Researcher: The target is a DUF86 domain-containing protein from Leptospira: MFAEFLFYCKELEKFIYQNQIQEFEENSQDAFFAEQFLEMIHKESLKIPASEKAKYPKVPWKKIDSFWQEDLARAYEYIDRRALYSICAHEIPRIIKEWK

The starting nanobody, numbered sequentially along the chain, is: QVQLVESGGGMVQPGGSLRLSCAASGFTFSDYFMSWVRRAPGKGPEWVSTIGISGGRTEYADSVKGRFTISRDNAKNTLYLQMNSLKPEDTALYYCARGRIPTISFESDHWGQGTQVTVSS

Predicted structure:
């Protein structure tokens, strides 16, 4: 049920760690790729029934299912890069830990 | 069976334009990141551009920014690359590639056969 969702979470964590990403610089291609991981995490989360999500209440399912709409403040090509980094580098690892 | 078929290559003079197409079949096109990758004679693969699954997000290699435009039509299962202001350095075999994981060092699970672009005077 959660296999594809966790796969993309773990791949995003690996992307951040292996590339030693400490922030998303203004013209960084890293922000583009990180957002694409989040889009897959969002897409896989939408496939998960609410009854299954209820088993993991510490996971921020509302944020994920809205594609972090309020956090990222998307407008056309704009995205809040600091919020994006915090989600990818801090929130995603905490989400992964809910399964162990 | 997964198929990616590139077309639209050819010979063009410096400053010219070409539009590449990649027809996809055998998979749910809208579920995959799509990229263009090129191989110049005697060189390894070079990532050119990636477009997100919805088509709203794009990224380009620095060497092609401002000159190339990636797009996709998910209803037609087709990926495009509009190449303007072409330079001799753009001479390469161009491949479309699908990806499950979005990276600059593109790790594709499937590639097309390529279409040749040659820019010479």
């Amino acid at each position: 049920m959660f296999a594809e969702f966790l796969f993309y979470c773990k791949e995003l964590e690996k992307f951040i760690y292996q590339n030693q990403i400490q922030e998303f610089e203004e013209n960084s291609q890293d922000a583009f790729f990180a957002e694409q991981f989040l889009e897959m995490i969002h897409k896989e989360s939408l496939k998960i029934p609410a009854s299954e999500k209820a088993k993991y209440p510490k996971v921020p399912w509302k944020k994920i299912d809205s594609f972090w709409q309020e956090d990222l403040a998307r407008a056309y090509e704009y995205i809040d890069r600091r919020a994006l980094y915090s989600i990818c580098a801090h929130e995603i690892p905490r989400i992964i830990k809910e399964w162990k | 069976q997964v198929q990616l078929v590139e077309s639209g290559g050819g010979m063009v003079q410096p400053g010219g334009s070409l539009r590449l197409s990649c027809a996809a079949s055998g998979f749910t096109f809208s579920d995959y990141f799509m990229s263009w990758v090129r191989r110049a004679p005697g060189k390894g693969p070079e990532w050119v551009s990636t477009i997100g699954i919805s088509g709203g997000r794009t990224e380009y290699a620095d060497s092609v920014k401002g000159r190339f435009t990636i797009s996709r039509d998910n209803a037609k299962n087709t990926l495009y690359l509009q190449m303007n202001s072409l330079k001799p350095e753009d001479t390469a075999l161009y491949y479309c590639a699908r990806g499950r994981i979005p990276t600059i060092s593109f790790e594709s699970d499937h590639w097309g056969q390529g279409t040749q672009v040659t820019v010479s005077s």

Modeller: Every structure and every effect on binding here is computed rather than measured.

Researcher: In the binder's CDR3, R100 forms a salt bridge with target E4, rests against F7 and Y8, and hydrogen-bonds to Y8. How would a variant carrying R100K fare?

Modeller: Likely worse than the start, with no reliable pose predicted. Lysine keeps the charge, so arginine's broad, flat tip may matter beside those aromatic rings.

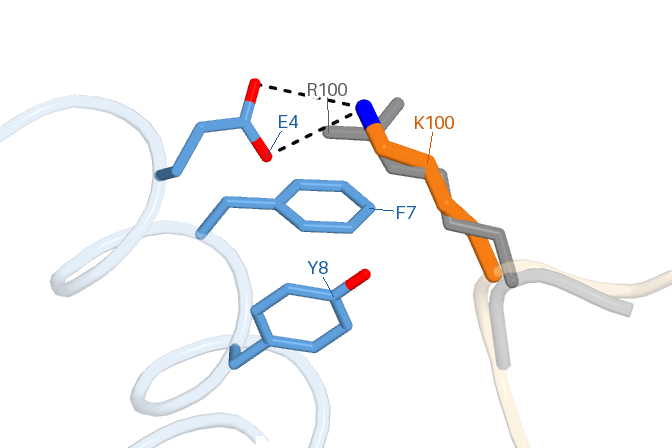
R100K, with the old side chain gray, the new one orange, and target E4, F7 and Y8 blue. These views use one predicted model apiece and draw its polar contacts as dashes; the text follows the consensus of the predictions, so the two can differ.

Researcher: Binder G52, in CDR2, just brushes target F32 and Q36. What does G52H do to affinity?

Modeller: It lowers predicted affinity sharply, and no dependable pose emerges. Glycine has no side chain, so a ring may crowd this spot.

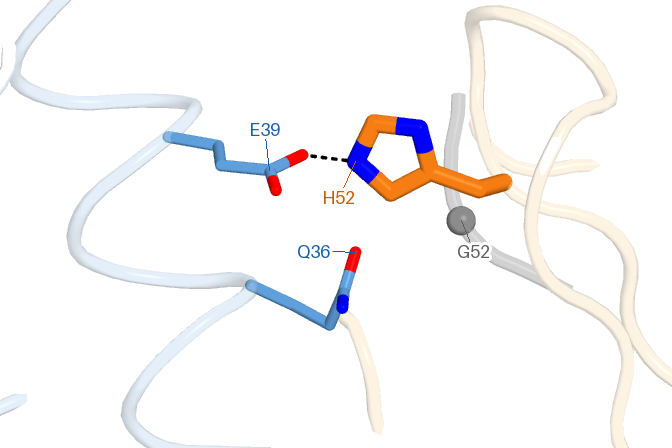
G52H beside target Q36 and E39.

Researcher: Binder T50 touches target F32 and F33, binder E59 meets target Q29 and F32, and binder I101 meets target F7, E11 and F37. What's the likely effect of T50V+E59H+I101K?

Modeller: Likely a loss in binding, with the placement uncertain. Putting lysine's charge among aromatic rings could be costly, but the three effects can't be separated.

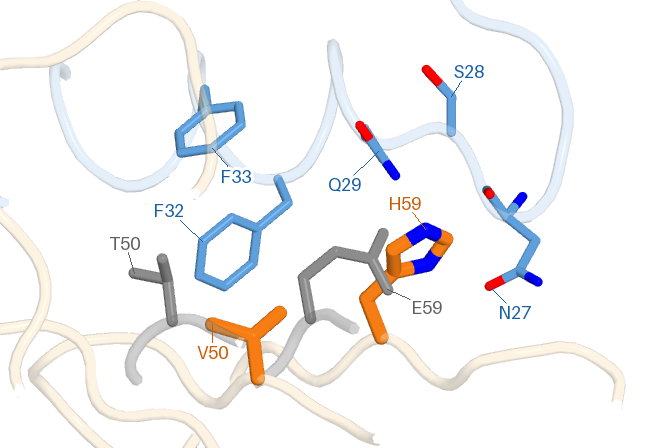
E59H and T50V with target Q29, F32 and F33.

Researcher: Binder P102, in CDR3, sits against target Q36 and F37. How would P102W compare with the baseline?

Modeller: Likely far worse, with no trustworthy pose. Compact proline restrains the loop, and tryptophan probably gives up that restraint while needing much more room.

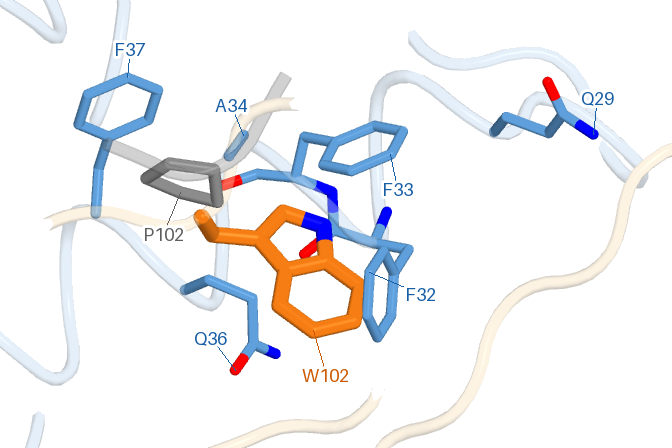
P102W overlaid on the earlier pose, with target F32, F33, Q36 and F37.

Researcher: Binder D31 pairs with target K43, and binder I104 touches target F33. Binder R57 pairs with target E35, contacts F32 and the Y76 backbone, and lies near like-charged R74. What does D31N+R57H+I104T do to affinity?

Modeller: Predicted affinity falls steeply, and the pose is unresolved. Giving up two salt bridges is a plausible cause, though no mutation is isolated.

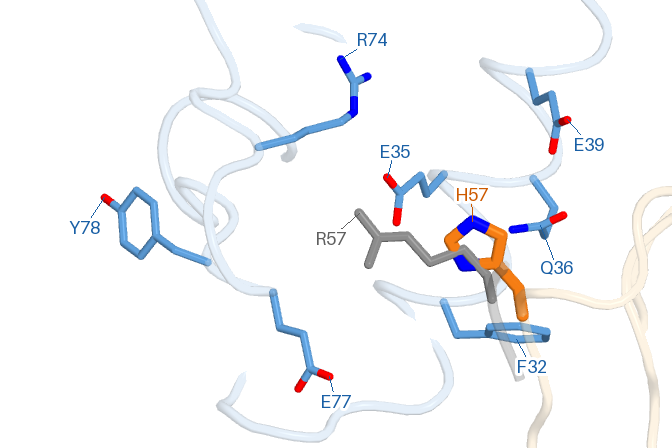
R57H with target F32, E35, E39 and R74.

Researcher: Binder I53, in CDR2, lies against target E39 and M40. What should I expect from I53R?

Modeller: Likely a large loss in binding, without a convincing pose. Arginine might seem suited to target E39, but the surface beside M40 may prefer a compact hydrophobic group.

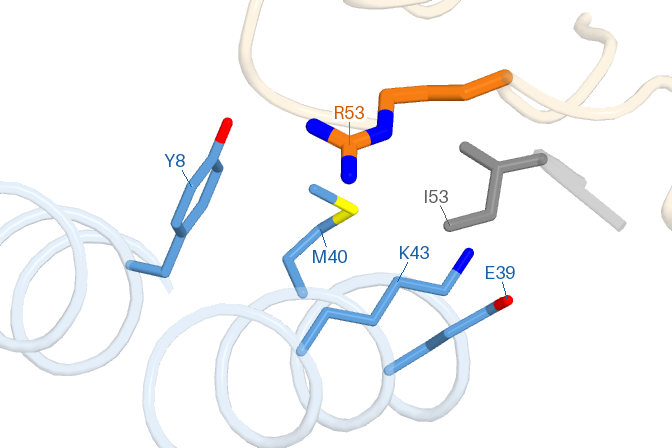
I53R with target E39, M40 and K43.

Researcher: Binder I104, in CDR3, leans on target F33. Were the binder to carry I104K, how would it fare?

Modeller: Likely better, and this becomes the baseline. K104 keeps the contact with target F33 and adds a hydrogen bond to Q29. Its carbon chain probably stands in for isoleucine while its amine reaches a polar partner.

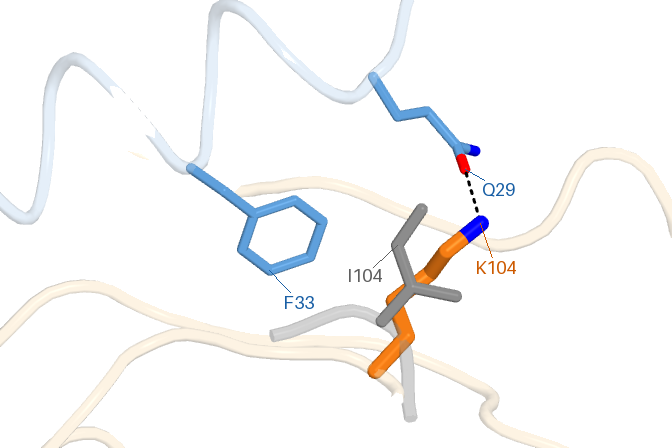
I104K with target Q29 and F33.

Researcher: Binder T58 grazes target F32, binder E59 meets target Q29 and F32, and binder I101 meets target F7, E11 and F37. What does T58M+E59Y+I101L do to affinity?

Modeller: It lowers modelled affinity greatly. Y59 adds contact with target S28 and a hydrogen bond to Q29's backbone, L101 adds target Y8, and M58 stays marginal. However, binder framework residues W47 and Y60 lose target Q29, and binder T50 loses target F33. The new contacts may come at the expense of how their neighbours sit.

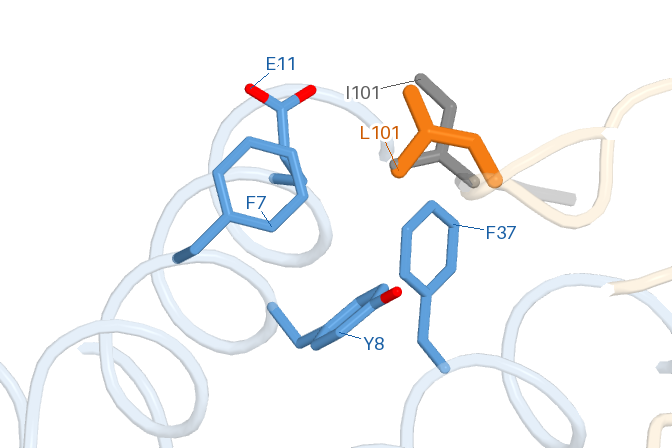
I101L with target F7, Y8, E11 and F37.

Researcher: Binder T103, in CDR3, only skims target F33 and F37. What's the likely effect of T103Y?

Modeller: Likely a large loss, with no reliable placement. Light contact needn't mean spare room, and tyrosine may be too bulky here.

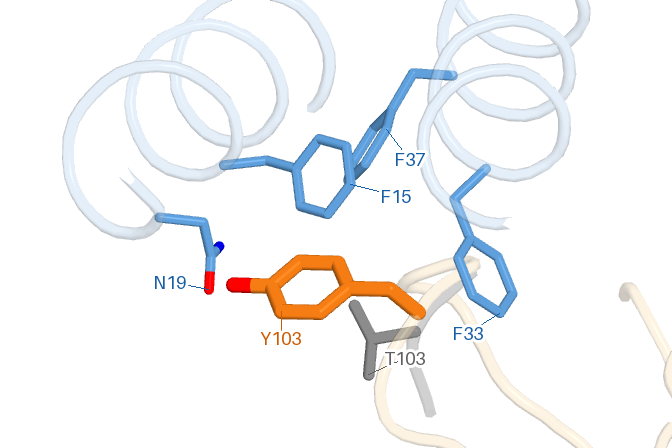
T103Y with target F15, N19, F33 and F37.

Researcher: Binder E59, in CDR2, rests on target Q29 and F32. How would E59S fare on its own?

Modeller: Likely worse than the baseline. S59 keeps target F32 but loses Q29, and binder R100 slips off target F7. Serine is probably too short to span both of glutamate's partners.

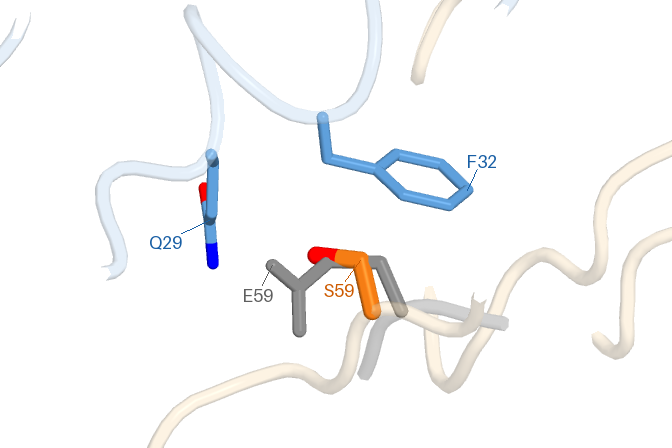
E59S with target Q29 and F32.

Researcher: The binder's own F33, in CDR1, presses against target Q36 and M40. What does F33K do to affinity?

Modeller: Computed affinity drops a long way, and the pose is uncertain. A flat aromatic face probably covers the methionine better than a flexible, charged chain can.

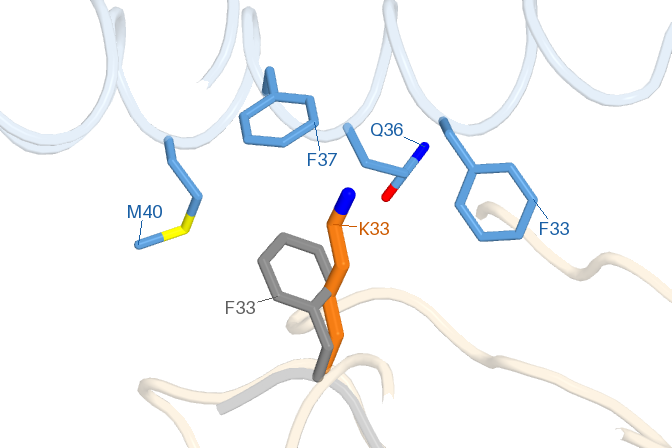
Binder F33K overlaid on the earlier pose, with target F33, Q36, F37 and M40.

Researcher: Binder G52 now brushes target Q36, and binder I53 touches target E39, M40 and K43. Binder R100 engages target E4, F7 and Y8. What should G52R+I53V+R100K bring?

Modeller: Likely a large loss in binding. R52 forms salt bridges with target E35 and E39, K100 keeps arginine's contacts, and binder T103 gains target F15 and F37. Against that, V53 retains only target K43, and binder T50 loses target F33. Lost packing may outweigh the new charge pairs, though no single mutation can be blamed.

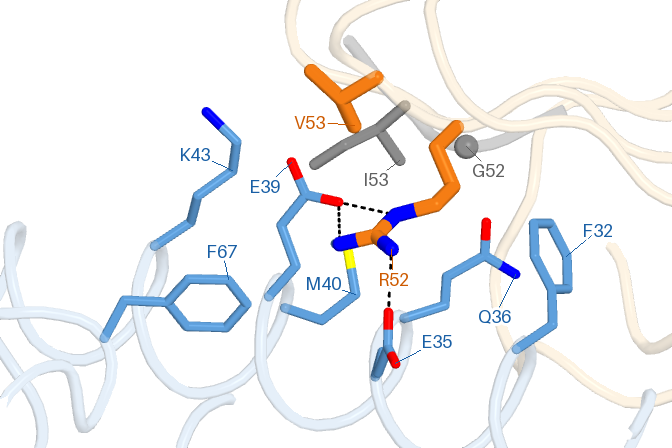
G52R and I53V with target E35, Q36, E39, M40 and K43.

Researcher: Binder T50, in CDR2, sits against target F32 and F33. How would T50L compare with the baseline?

Modeller: Likely better, so it joins I104K in the baseline. L50 touches only target F32 here, so the contacts alone don't explain the gain. Hydrophobic leucine may suit this aromatic patch better than threonine's hydroxyl does.

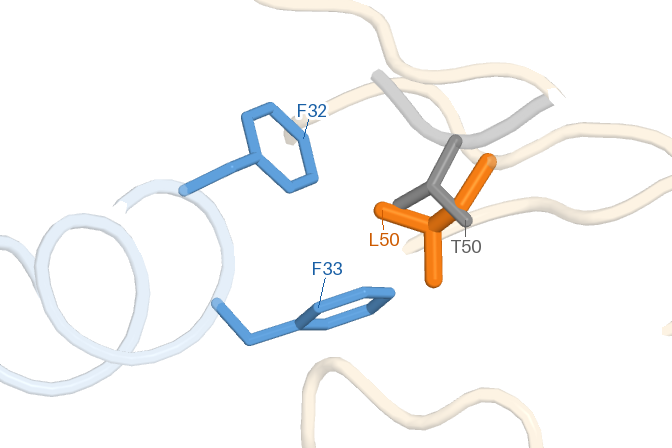
T50L with target F32 and F33.

Researcher: Binder R57, in CDR2, lies on target F32 and forms a salt bridge with E35. What does R57W do to affinity?

Modeller: It lowers predicted affinity sharply. W57 contacts target F32, F33 and Q36, but the salt bridge is gone. Neighbours rearrange too: binder L50 trades target F32 for F33, and binder W47 loses target F33. Extra aromatic packing apparently can't replace the charge pair.

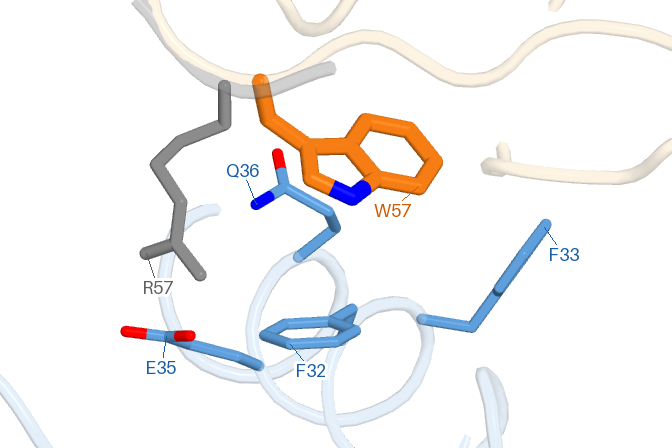
R57W with target F32, F33, E35 and Q36.

Researcher: Binder L50 touches target F32, which binder T58 grazes, and binder P102 meets target Q36 and F37. What's the likely effect of L50W+T58D+P102I?

Modeller: Likely a large loss, and the binder sits differently. W50 keeps target F32, D58 has no steady partner, and I102 touches target F7 instead. Added bulk or the loss of proline could drive that shift.

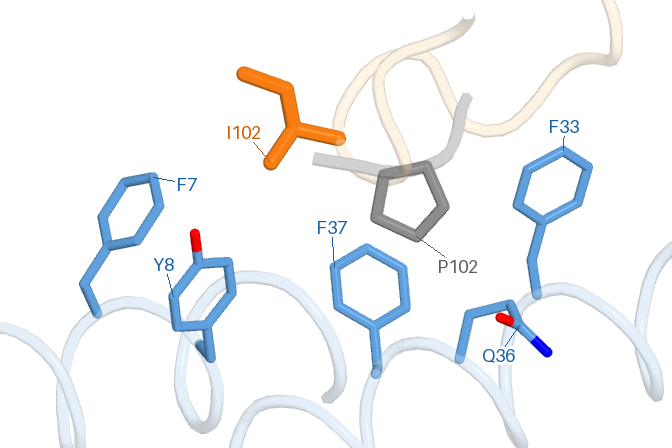
P102I with target F7, Y8, Q36 and F37.

Researcher: Binder S30 in CDR1 and G99 in CDR3 make no consistent target contact, while binder T58 skims target F32. How would S30D+T58A+G99H fare?

Modeller: Likely better, and all three enter the baseline. Binder D30 hydrogen-bonds through its backbone to target K43, A58 still skims target F32, and H99 has no steady partner. Binder P102 also gains target F33. An acid near the lysine, or a subtle change in loop shape, might help, but the credit belongs to the set.

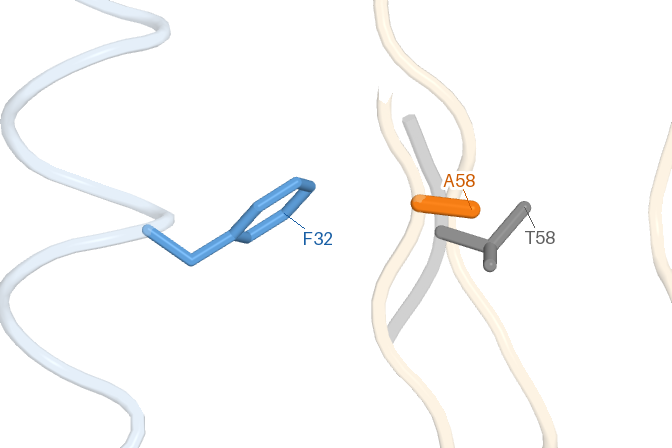
T58A beside target F32.

Researcher: Binder F33 covers target Q36 and M40, binder S54 hydrogen-bonds to target E39, and binder I101 meets target F7, Y8, E11 and F37. What does F33R+S54Y+I101A do to affinity?

Modeller: Expected affinity falls steeply, with no dependable pose. Together these probably weaken two hydrophobic contacts and displace a hydrogen bond.

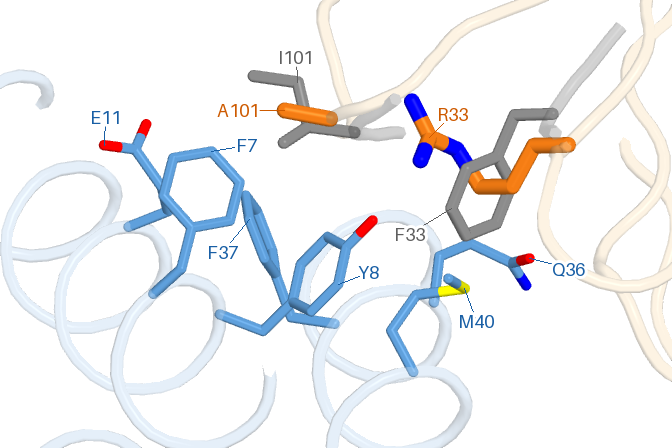
I101A and binder F33R with target F7, Y8, Q36, F37 and M40.

Researcher: Binder D31 pairs with target K43, binder F33 covers target Q36 and M40, and binder E59 meets target Q29 and F32. What should I expect from D31P+F33S+E59R?

Modeller: Likely a large loss in binding, with the placement unresolved. CDR1 gives up both an acid and an aromatic ring, and the charge reversal in CDR2 may add to the cost.

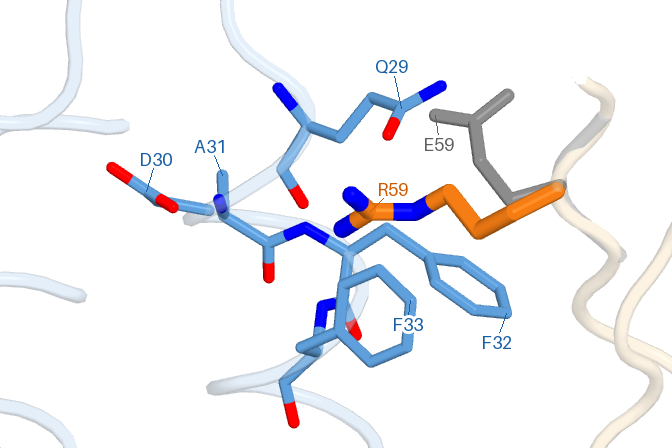
E59R overlaid on the earlier pose, with target Q29, D30, F32 and F33.

Researcher: Which variant ranks highest overall?

Modeller: The one carrying S30D+T50L+T58A+G99H+I104K. It is predicted to bind far better than the start, with a confidently modelled interface. Its sequence is: QVQLVESGGGMVQPGGSLRLSCAASGFTFDDYFMSWVRRAPGKGPEWVSLIGISGGRAEYADSVKGRFTISRDNAKNTLYLQMNSLKPEDTALYYCARHRIPTKSFESDHWGQGTQVTVSS

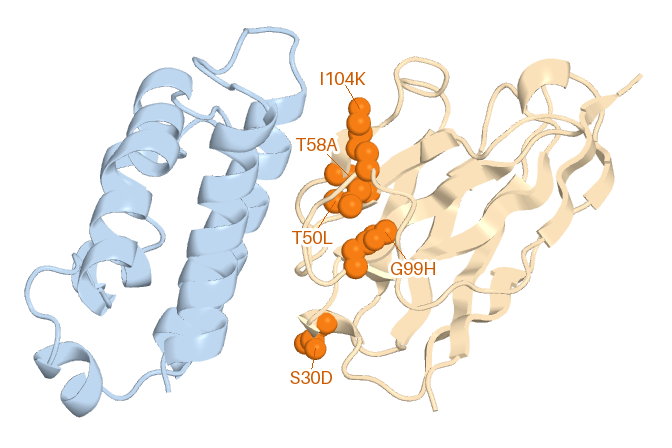
The whole final complex, with the target pale blue, the binder pale orange, and side chains that differ from the start as orange spheres.

Researcher: What does this target want from a binder?

Modeller: The predictions favor a closely fitted hydrophobic core. That means leucine at binder position 50 against target F32 and F33, aromatic binder F33 and branched I53 over target M40, and binder I101 and P102 around target F37.

Around that core, they favor salt bridges from binder D31, R57 and R100 to target K43, E35 and E4, respectively. Binder S54 supplies a hydrogen bond to target E39, while binder W47, E59, Y60 and K104 gather around target Q29. Binder D30, A58 and H99 are supported only as a group.

They disfavor large rings at binder positions 52, 102 and 103, positive charges at 33 and 53, shortening E59 to serine, and swapping R57 for tryptophan or R100 for lysine. Added contacts tend to accompany better predicted binding only when the existing packing and charge pairs survive.